Designing an antibody against an XRE-family regulator

The target is a transcriptional regulator from Hyphomicrobiales with an XRE-family helix-turn-helix domain.

Target sequence: MLQANQIRAARALLNWSQSELVEKTGLSLTTVRRMEDEKIGPERSSAGNVATVTKVLEEAGILFLEAGHAIEGGPGVRMVK

The site spans helices and adjoining loops, and the binder is an antibody Fv.

Starting design: VH: EVQLQESGPSLVKPSQTLSLTCSVTGDSVSSNDWSWIRKFPGNKLEYMGYISVTGKTYYHPSLKSRISITRDTSKNQYYLQLNSVTTEDTATYYCASHDGEVWGAGTTVTVSS VL: DIVLTQSPATLSVTPGDSVSLSCRASQSVGWALHWYQQKSHESPRLLIKYADILVSGIPSRFSGSGSGTDFTLSINSVETEDFGMYFCQQDDSRPHTFGGGTKLEIK

Structure prediction before any mutation:
Amino acid sequence: MLQANQIRAARALLNWSQSELVEKTGLSLTTVRRMEDEKIGPERSSAGNVATVTKVLEEAGILFLEAGHAIEGGPGVRMVK
Amino acid sequence: EVQLQESGPSLVKPSQTLSLTCSVTGDSVSSNDWSWIRKFPGNKLEYMGYISVTGKTYYHPSLKSRISITRDTSKNQYYLQLNSVTTEDTATYYCASHDGEVWGAGTTVTVSS
Amino acid sequence: DIVLTQSPATLSVTPGDSVSLSCRASQSVGWALHWYQQKSHESPRLLIKYADILVSGIPSRFSGSGSGTDFTLSINSVETEDFGMYFCQQDDSRPHTFGGGTKLEIK
Repeated sequence: MLQANQIRAARALLNWSQSELVEKTGLSLTTVRRMEDEKIGPERSSAGNVATVTKVLEEAGILFLEAGHAIEGGPGVRMVK
Repeated sequence: EVQLQESGPSLVKPSQTLSLTCSVTGDSVSSNDWSWIRKFPGNKLEYMGYISVTGKTYYHPSLKSRISITRDTSKNQYYLQLNSVTTEDTATYYCASHDGEVWGAGTTVTVSS
Repeated sequence: DIVLTQSPATLSVTPGDSVSLSCRASQSVGWALHWYQQKSHESPRLLIKYADILVSGIPSRFSGSGSGTDFTLSINSVETEDFGMYFCQQDDSRPHTFGGGTKLEIK
């Protein structure tokens, strides 16, 4: 499941603002802010909205990783746990 | 602190255009999504529509042919225009942030001959 | 359009009572259900967002529960300032819709 901090990290790797994510996804700023909010997160968003954000970020070159999963790719960062 | 204040006429004649202004302070009108909501006599609320940070608008389907929501960044305001009003448009009109956390005080509009 | 049905329409209670207000959606809205209070001559005030997240500044006697189609707003030990109208609202699907409201009044 995509997490709020993964969305923020993906934007940071791409050097995108929230407004740029809004522009690329066609979602509202309210929706993007809610997905990136630690208390709400993408789990409280519709599956369609989460899929749209995921697709946009993956098409821009982001690889989302499950915990413990290793795939070759460019420089990145990961939480220890 | 973000504050919203509605302004406009309190009485509009049938078939005319209702025009309301929401003045935004404490935030830029271009930095958020902003809504219009109305409350009919009898306590029924209707989400009329909103304008997003990109300027894109979303309208209730029953209003789509006669509603317009616009904004003016230089005045830090956004607007409601509702064409061809009838007595059924009599309501209290609110501007609000799209997330519902900030509301104006509301303005009551009566549509009457 | 998603119809939100609130029950009961009116709830008469004595201060100190604990109450629950129901909101049922005609189809699933997931977690995208929000609760508002509106007192006479005031604008709506957001109490609970996303079914169970208490908004900052709202007293902890308010809580929300549910997901999908069945939602509850609970008030533990009603205070005199709590009387007024309560509305649920969904923003899962356009058009965004409100419930018909529950009036909380003094017995």

Binder residues carry H: for the heavy chain or L: for the light chain, and residues without a prefix are the target's. Numbering is sequential along each chain. The structures and binding effects here, however plausible, are computed rather than measured.

At the start, H:D33 hydrogen-bonds to the backbone of L29 and T30, while H:N32 and the backbone of H:S31 bond to R33. L:D91 and L:D52 form salt bridges with R34 and R44 respectively, and L:Y50 lies against both arginines. Each new design is made from, and compared with, the best so far, called the working design.

How does binding shift, if at all, with H:D33S/H:Y58F/H:H98Q/L:Y50F?

Prediction: It shifts downward, and the edits are dropped. No reliable bound structure emerges, so the new contacts are unknown. Serine may be too short to keep the backbone bonds of H:D33, but L:Y50 also loses its hydroxyl, and the residues beside G26 and T30 change too.

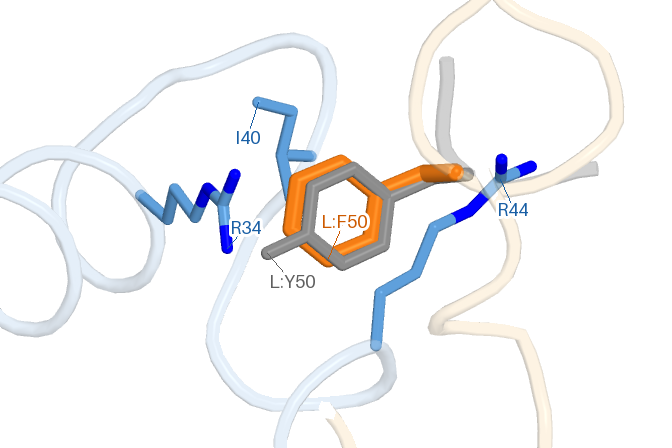
L:Y50F beside R34, I40 and R44, with the old side chain gray, the new one orange and target residues blue. Throughout, dashed lines are the polar contacts of just the one model drawn; the description keeps to bonds found in a majority of the models.

Is H:V53N/H:K56R/H:H98D likely to make the binder stickier?

Prediction: Yes, likely stickier. H:N53 keeps valine's contact with L29 and adds a hydrogen bond to S19. H:R56 reaches G26 and bonds to the backbone of L27, where lysine had no lasting contact. H:D98 only grazes T30, which histidine rested against. The new hydrogen bonds plausibly explain the gain, and all three edits carry forward.

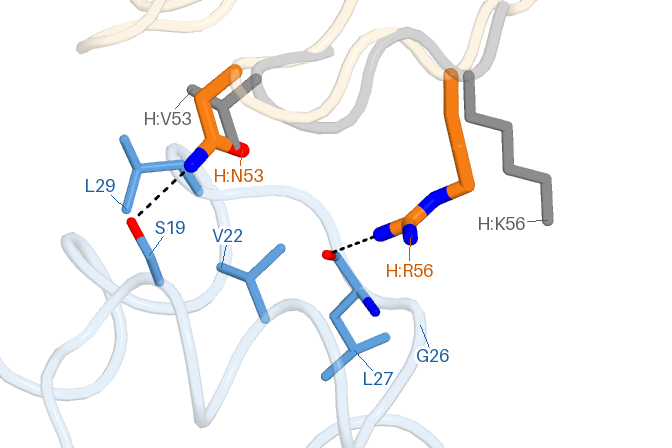
H:V53N/H:K56R with S19, V22, G26, L27 and L29.

Is binding impaired by H:N53V/L:S93T?

Prediction: Yes, impaired, so the working design stands. Valine sits against S19, V22 and L29, but its side chain cannot hydrogen-bond. H:R56 also loses its bond to L27, and these losses may outweigh new contacts elsewhere with E23, S28 and T30. Neither residue at L:93 engages the target.

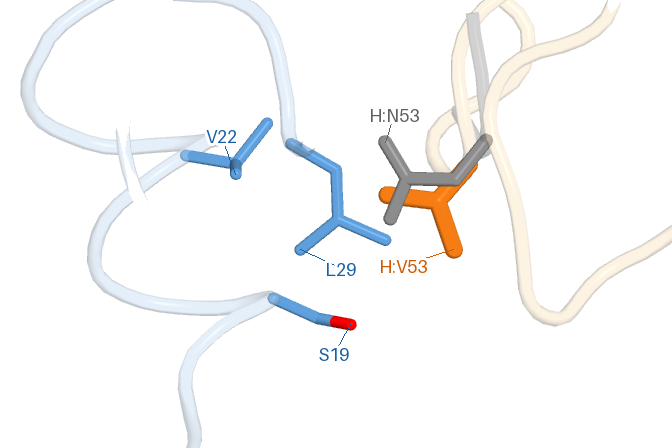
H:N53V with S19, V22 and L29.

Which way, if any, does H:T54I/L:D91P shift binding?

Prediction: It hardly shifts, and neither edit is kept. Isoleucine settles against V22 and E23, which threonine only brushed, while proline gives up the salt bridge to R34. A gain and a loss may cancel, although other contacts rearrange too.

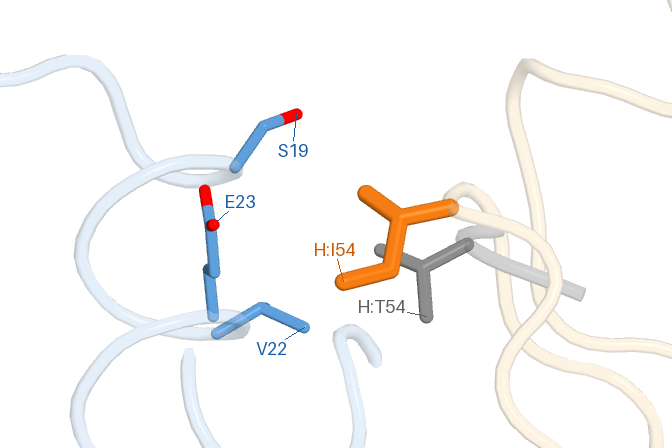
H:T54I with S19, V22 and E23.

Is H:N53F/H:R56G/L:Y50D likely to tighten the binder's hold?

Prediction: No, it is likely much looser, and the edits are discarded. The complex cannot be modelled with confidence. Phenylalanine cannot make the S19 bond, glycine has no side chain to reach G26, and aspartate lacks the ring that covered R34, I40 and R44. Any of these could contribute.

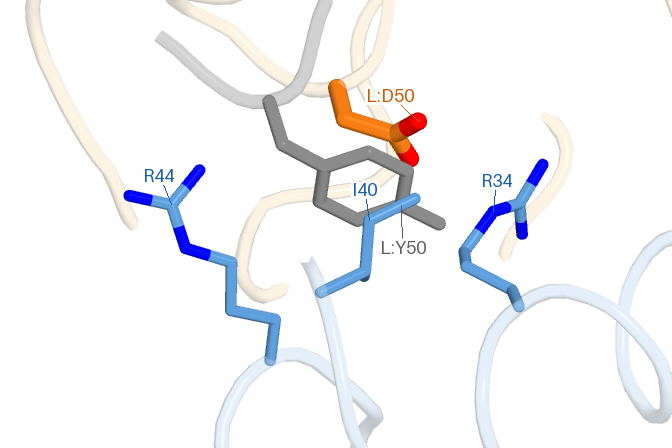
L:Y50D with R34, I40 and R44.

Does H:S31N/L:Y50E/L:D92F impair binding?

Prediction: Not at all; it is enhanced, and this becomes the working design. L:E50 replaces tyrosine's hydrogen bond to R34 with a salt bridge, keeping the I40 contact and its own backbone bond to R44. H:N31 preserves the backbone bond to R33, and L:F92 has no steady contact here. Charge pairing seems the likeliest cause, though it is not tested alone.

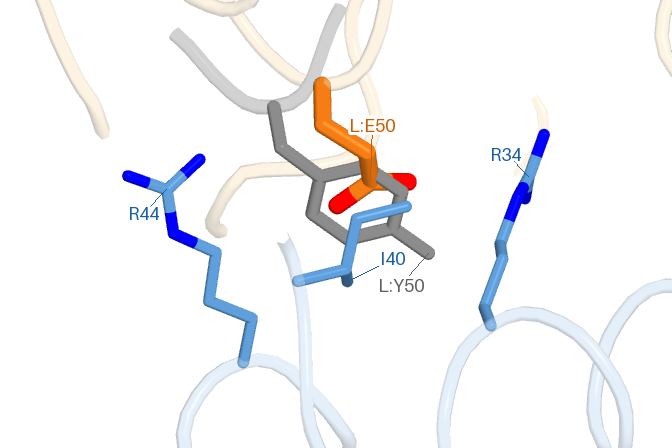
L:Y50E with R34, I40 and R44.

Can you tell how binding shifts with H:N53V/L:E50Y/L:L54S?

Prediction: It shifts sharply downward, so nothing is kept. Valine forfeits the S19 bond, and tyrosine lies against the arginines again but offers R34 a hydrogen bond in place of a salt bridge. L:54 stays off the target, so the two polar losses probably matter most.

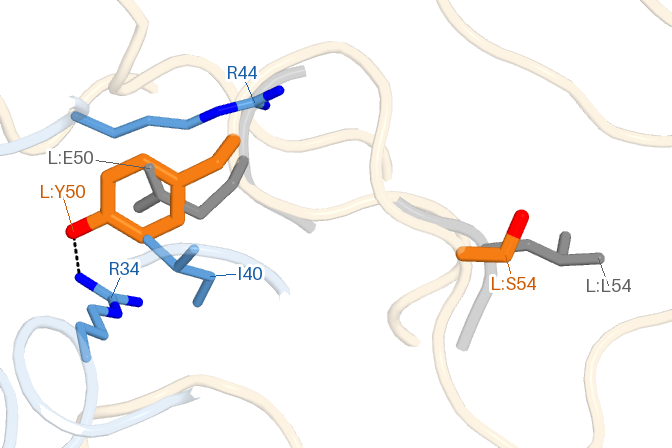
L:E50Y/L:L54S with R34, I40 and R44.

Is H:N32L/H:D33T/H:D98G likely to make the binder stickier?

Prediction: No, likely far less sticky, and the working design stays. The binder's placement is uncertain. Leucine lacks the amide that bonded to R33, and threonine lacks the carboxylate that held L29 and T30. These losses look more serious than removing the faint contact of H:D98 with T30.

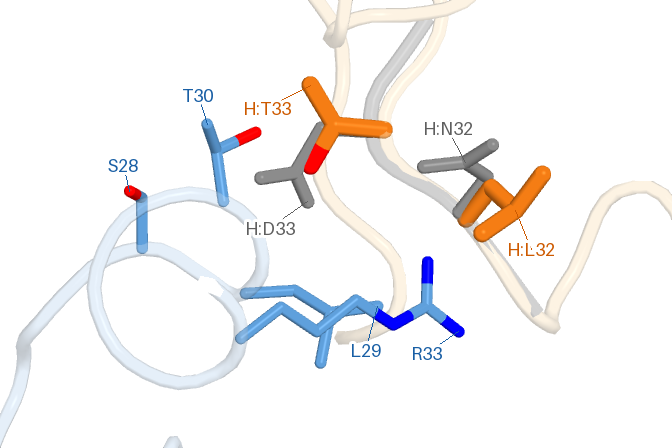
H:N32L/H:D33T overlaid on the earlier design's pose, with S28, L29, T30 and R33.

Is binding impaired by H:D33F/H:R56K/L:D91Y?

Prediction: Yes, severely, and the edits are dropped. Aromatic rings replace the aspartates that held the L29 and T30 backbone and paired with R34, while lysine may not keep arginine's bond to G26. Lost polar contacts and crowding are both plausible, but there is no dependable structure to check.

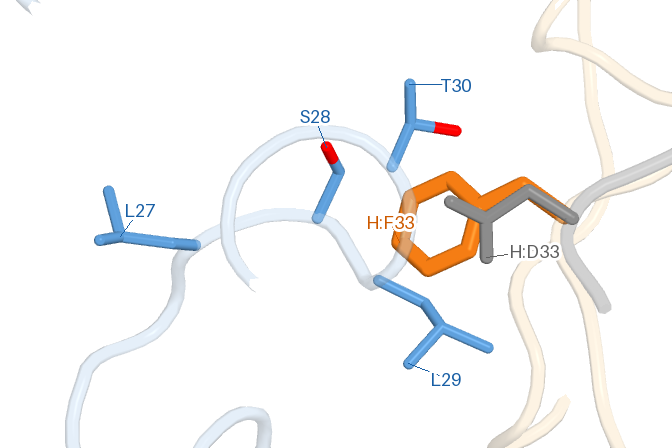
H:D33F overlaid on the earlier design's pose, with L27, S28, L29 and T30.

How does binding move, if at all, with H:N53Y/H:D98Q/L:D91S?

Prediction: It moves far downward, leaving the working design in place. No clear binding arrangement appears. Tyrosine may be too bulky for asparagine's place by S19 and L29, and serine cannot form a salt bridge with R34. The part played by H:D98Q, near T30, is unclear.

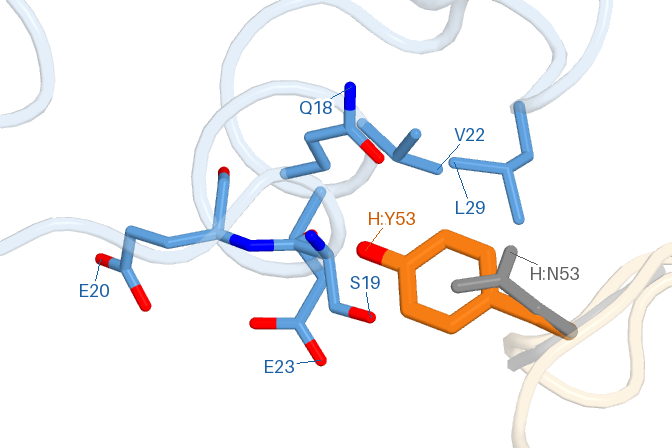
H:N53Y overlaid on the earlier design's pose, with residues including S19, V22 and L29.

Would H:N53T/L:D52Y/L:D91W make the binder stickier?

Prediction: No, likely much less sticky, so it is set aside. The new contacts are unresolved, but the edits remove the acids paired with R44 and R34, along with the asparagine bonded to S19. Large neutral rings probably substitute poorly for those charges.

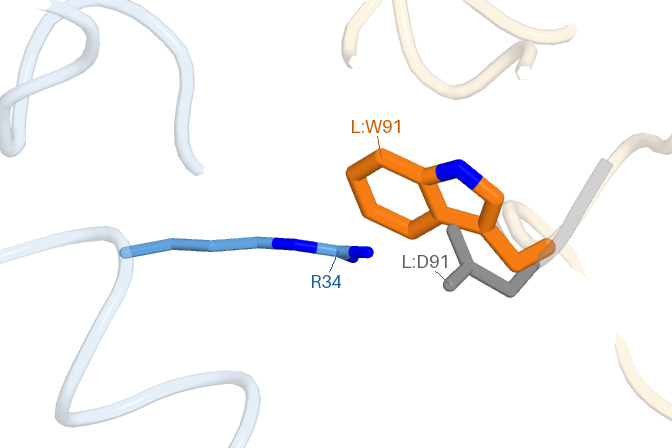
L:D91W overlaid on the earlier design's pose, with R34.

Does binding suffer with H:N31S/H:N53V/H:D98E?

Prediction: No, it is roughly preserved, though the edits are not adopted. The hydrogen bonds from H:31 to R33 and H:53 to S19 disappear. The longer H:E98 bonds to T30, while H:D33 loses its own bonds to that residue. The contacts do not readily explain why these losses cost so little.

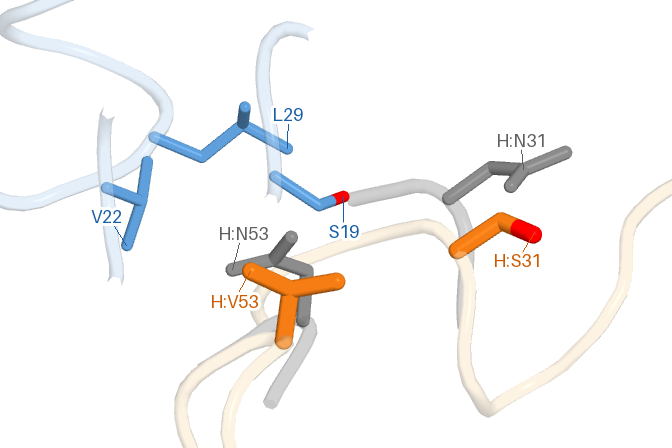
H:N31S/H:N53V with S19, V22 and L29.

What shift, if any, comes with H:R56Y/H:D99G/L:D52E?

Prediction: A steep downward one, and the edits are dropped. The binder cannot be placed reliably. It loses the arginine bonded to G26 and an aspartate that skimmed T30. Glutamate keeps the charge facing R44, but its extra length might misalign the salt bridge.

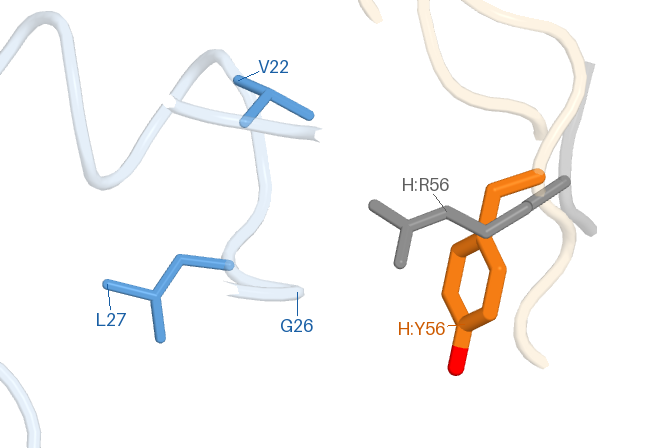
H:R56Y with V22, G26 and L27.

Is H:T54I/L:A32G likely to make the binder stickier?

Prediction: Yes, likely stickier, and both edits join the working design. Isoleucine again fits against V22 and E23, this time with L:D91 intact, and H:R56 gains a bond to the E23 backbone. L:32 has no steady contact either way, so the larger nonpolar surface at H:54 is the likelier explanation.

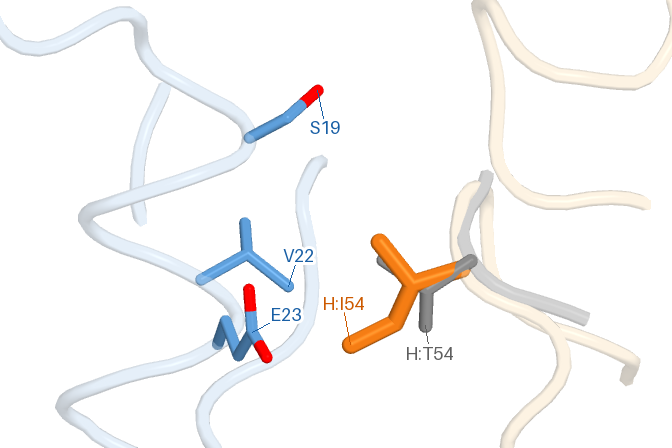
H:T54I beside S19, V22 and E23.

Is binding impaired by H:S30T/H:S52G/L:L54S/L:V55A?

Prediction: Not at all; it is enhanced, and all four edits are kept. None of these positions steadily touches the target before or after. H:R56 moves its bond from the backbone of E23 to that of G26. The loops may settle differently, but direct contacts do not explain the gain.

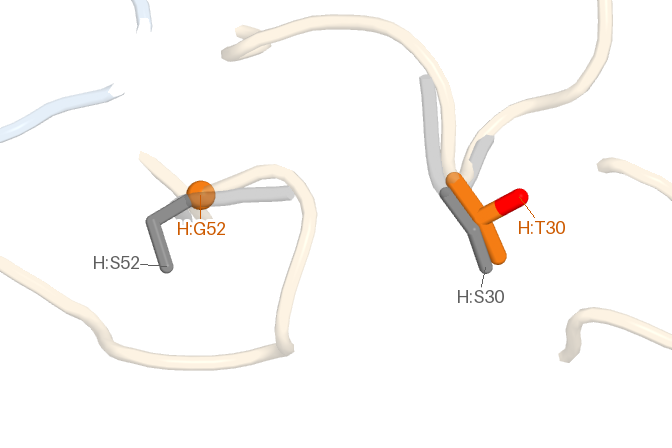
H:S30T/H:S52G, with no target residue near enough to draw.

This last design is the best overall, with a confidently modelled interface and predicted binding far better than at the start.

Final design: VH: EVQLQESGPSLVKPSQTLSLTCSVTGDSVTNNDWSWIRKFPGNKLEYMGYIGNIGRTYYHPSLKSRISITRDTSKNQYYLQLNSVTTEDTATYYCASDDGEVWGAGTTVTVSS VL: DIVLTQSPATLSVTPGDSVSLSCRASQSVGWGLHWYQQKSHESPRLLIKEADISASGIPSRFSGSGSGTDFTLSINSVETEDFGMYFCQQDFSRPHTFGGGTKLEIK

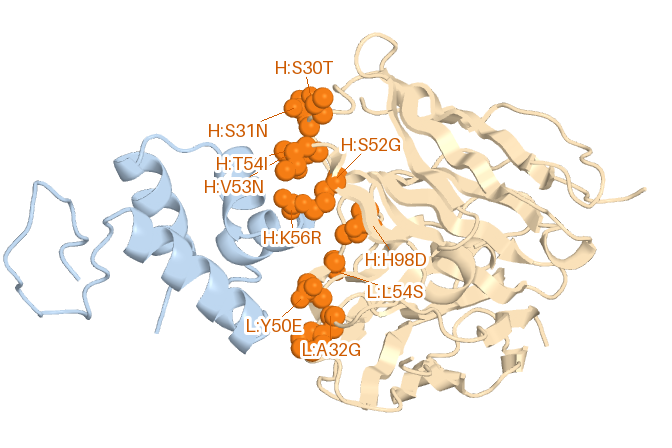
The final complex, with the target pale blue, the binder pale orange and side chains that differ from the start as orange spheres.

The predictions favor acids facing the target's arginines: L:E50 and L:D91 at R34, and L:D52 at R44. Around them, L:W31 rests against R44, L:I53 against K39 and L:F92 against S46. On the heavy chain they favor aspartate at H:33 for the L29 and T30 backbone, asparagines at H:32 and H:53 for R33 and S19, nonpolar isoleucine at H:54 beside V22, and a long arginine at H:56 reaching G26.

They disfavor replacing H:D33, putting aromatic rings at H:53 or L:91, and, usually, removing several polar contacts together. Charge alone is no guarantee, since designs containing L:Y50D or L:D52E fare poorly in prediction. Because the edits always come in groups, each single-position preference remains an inference.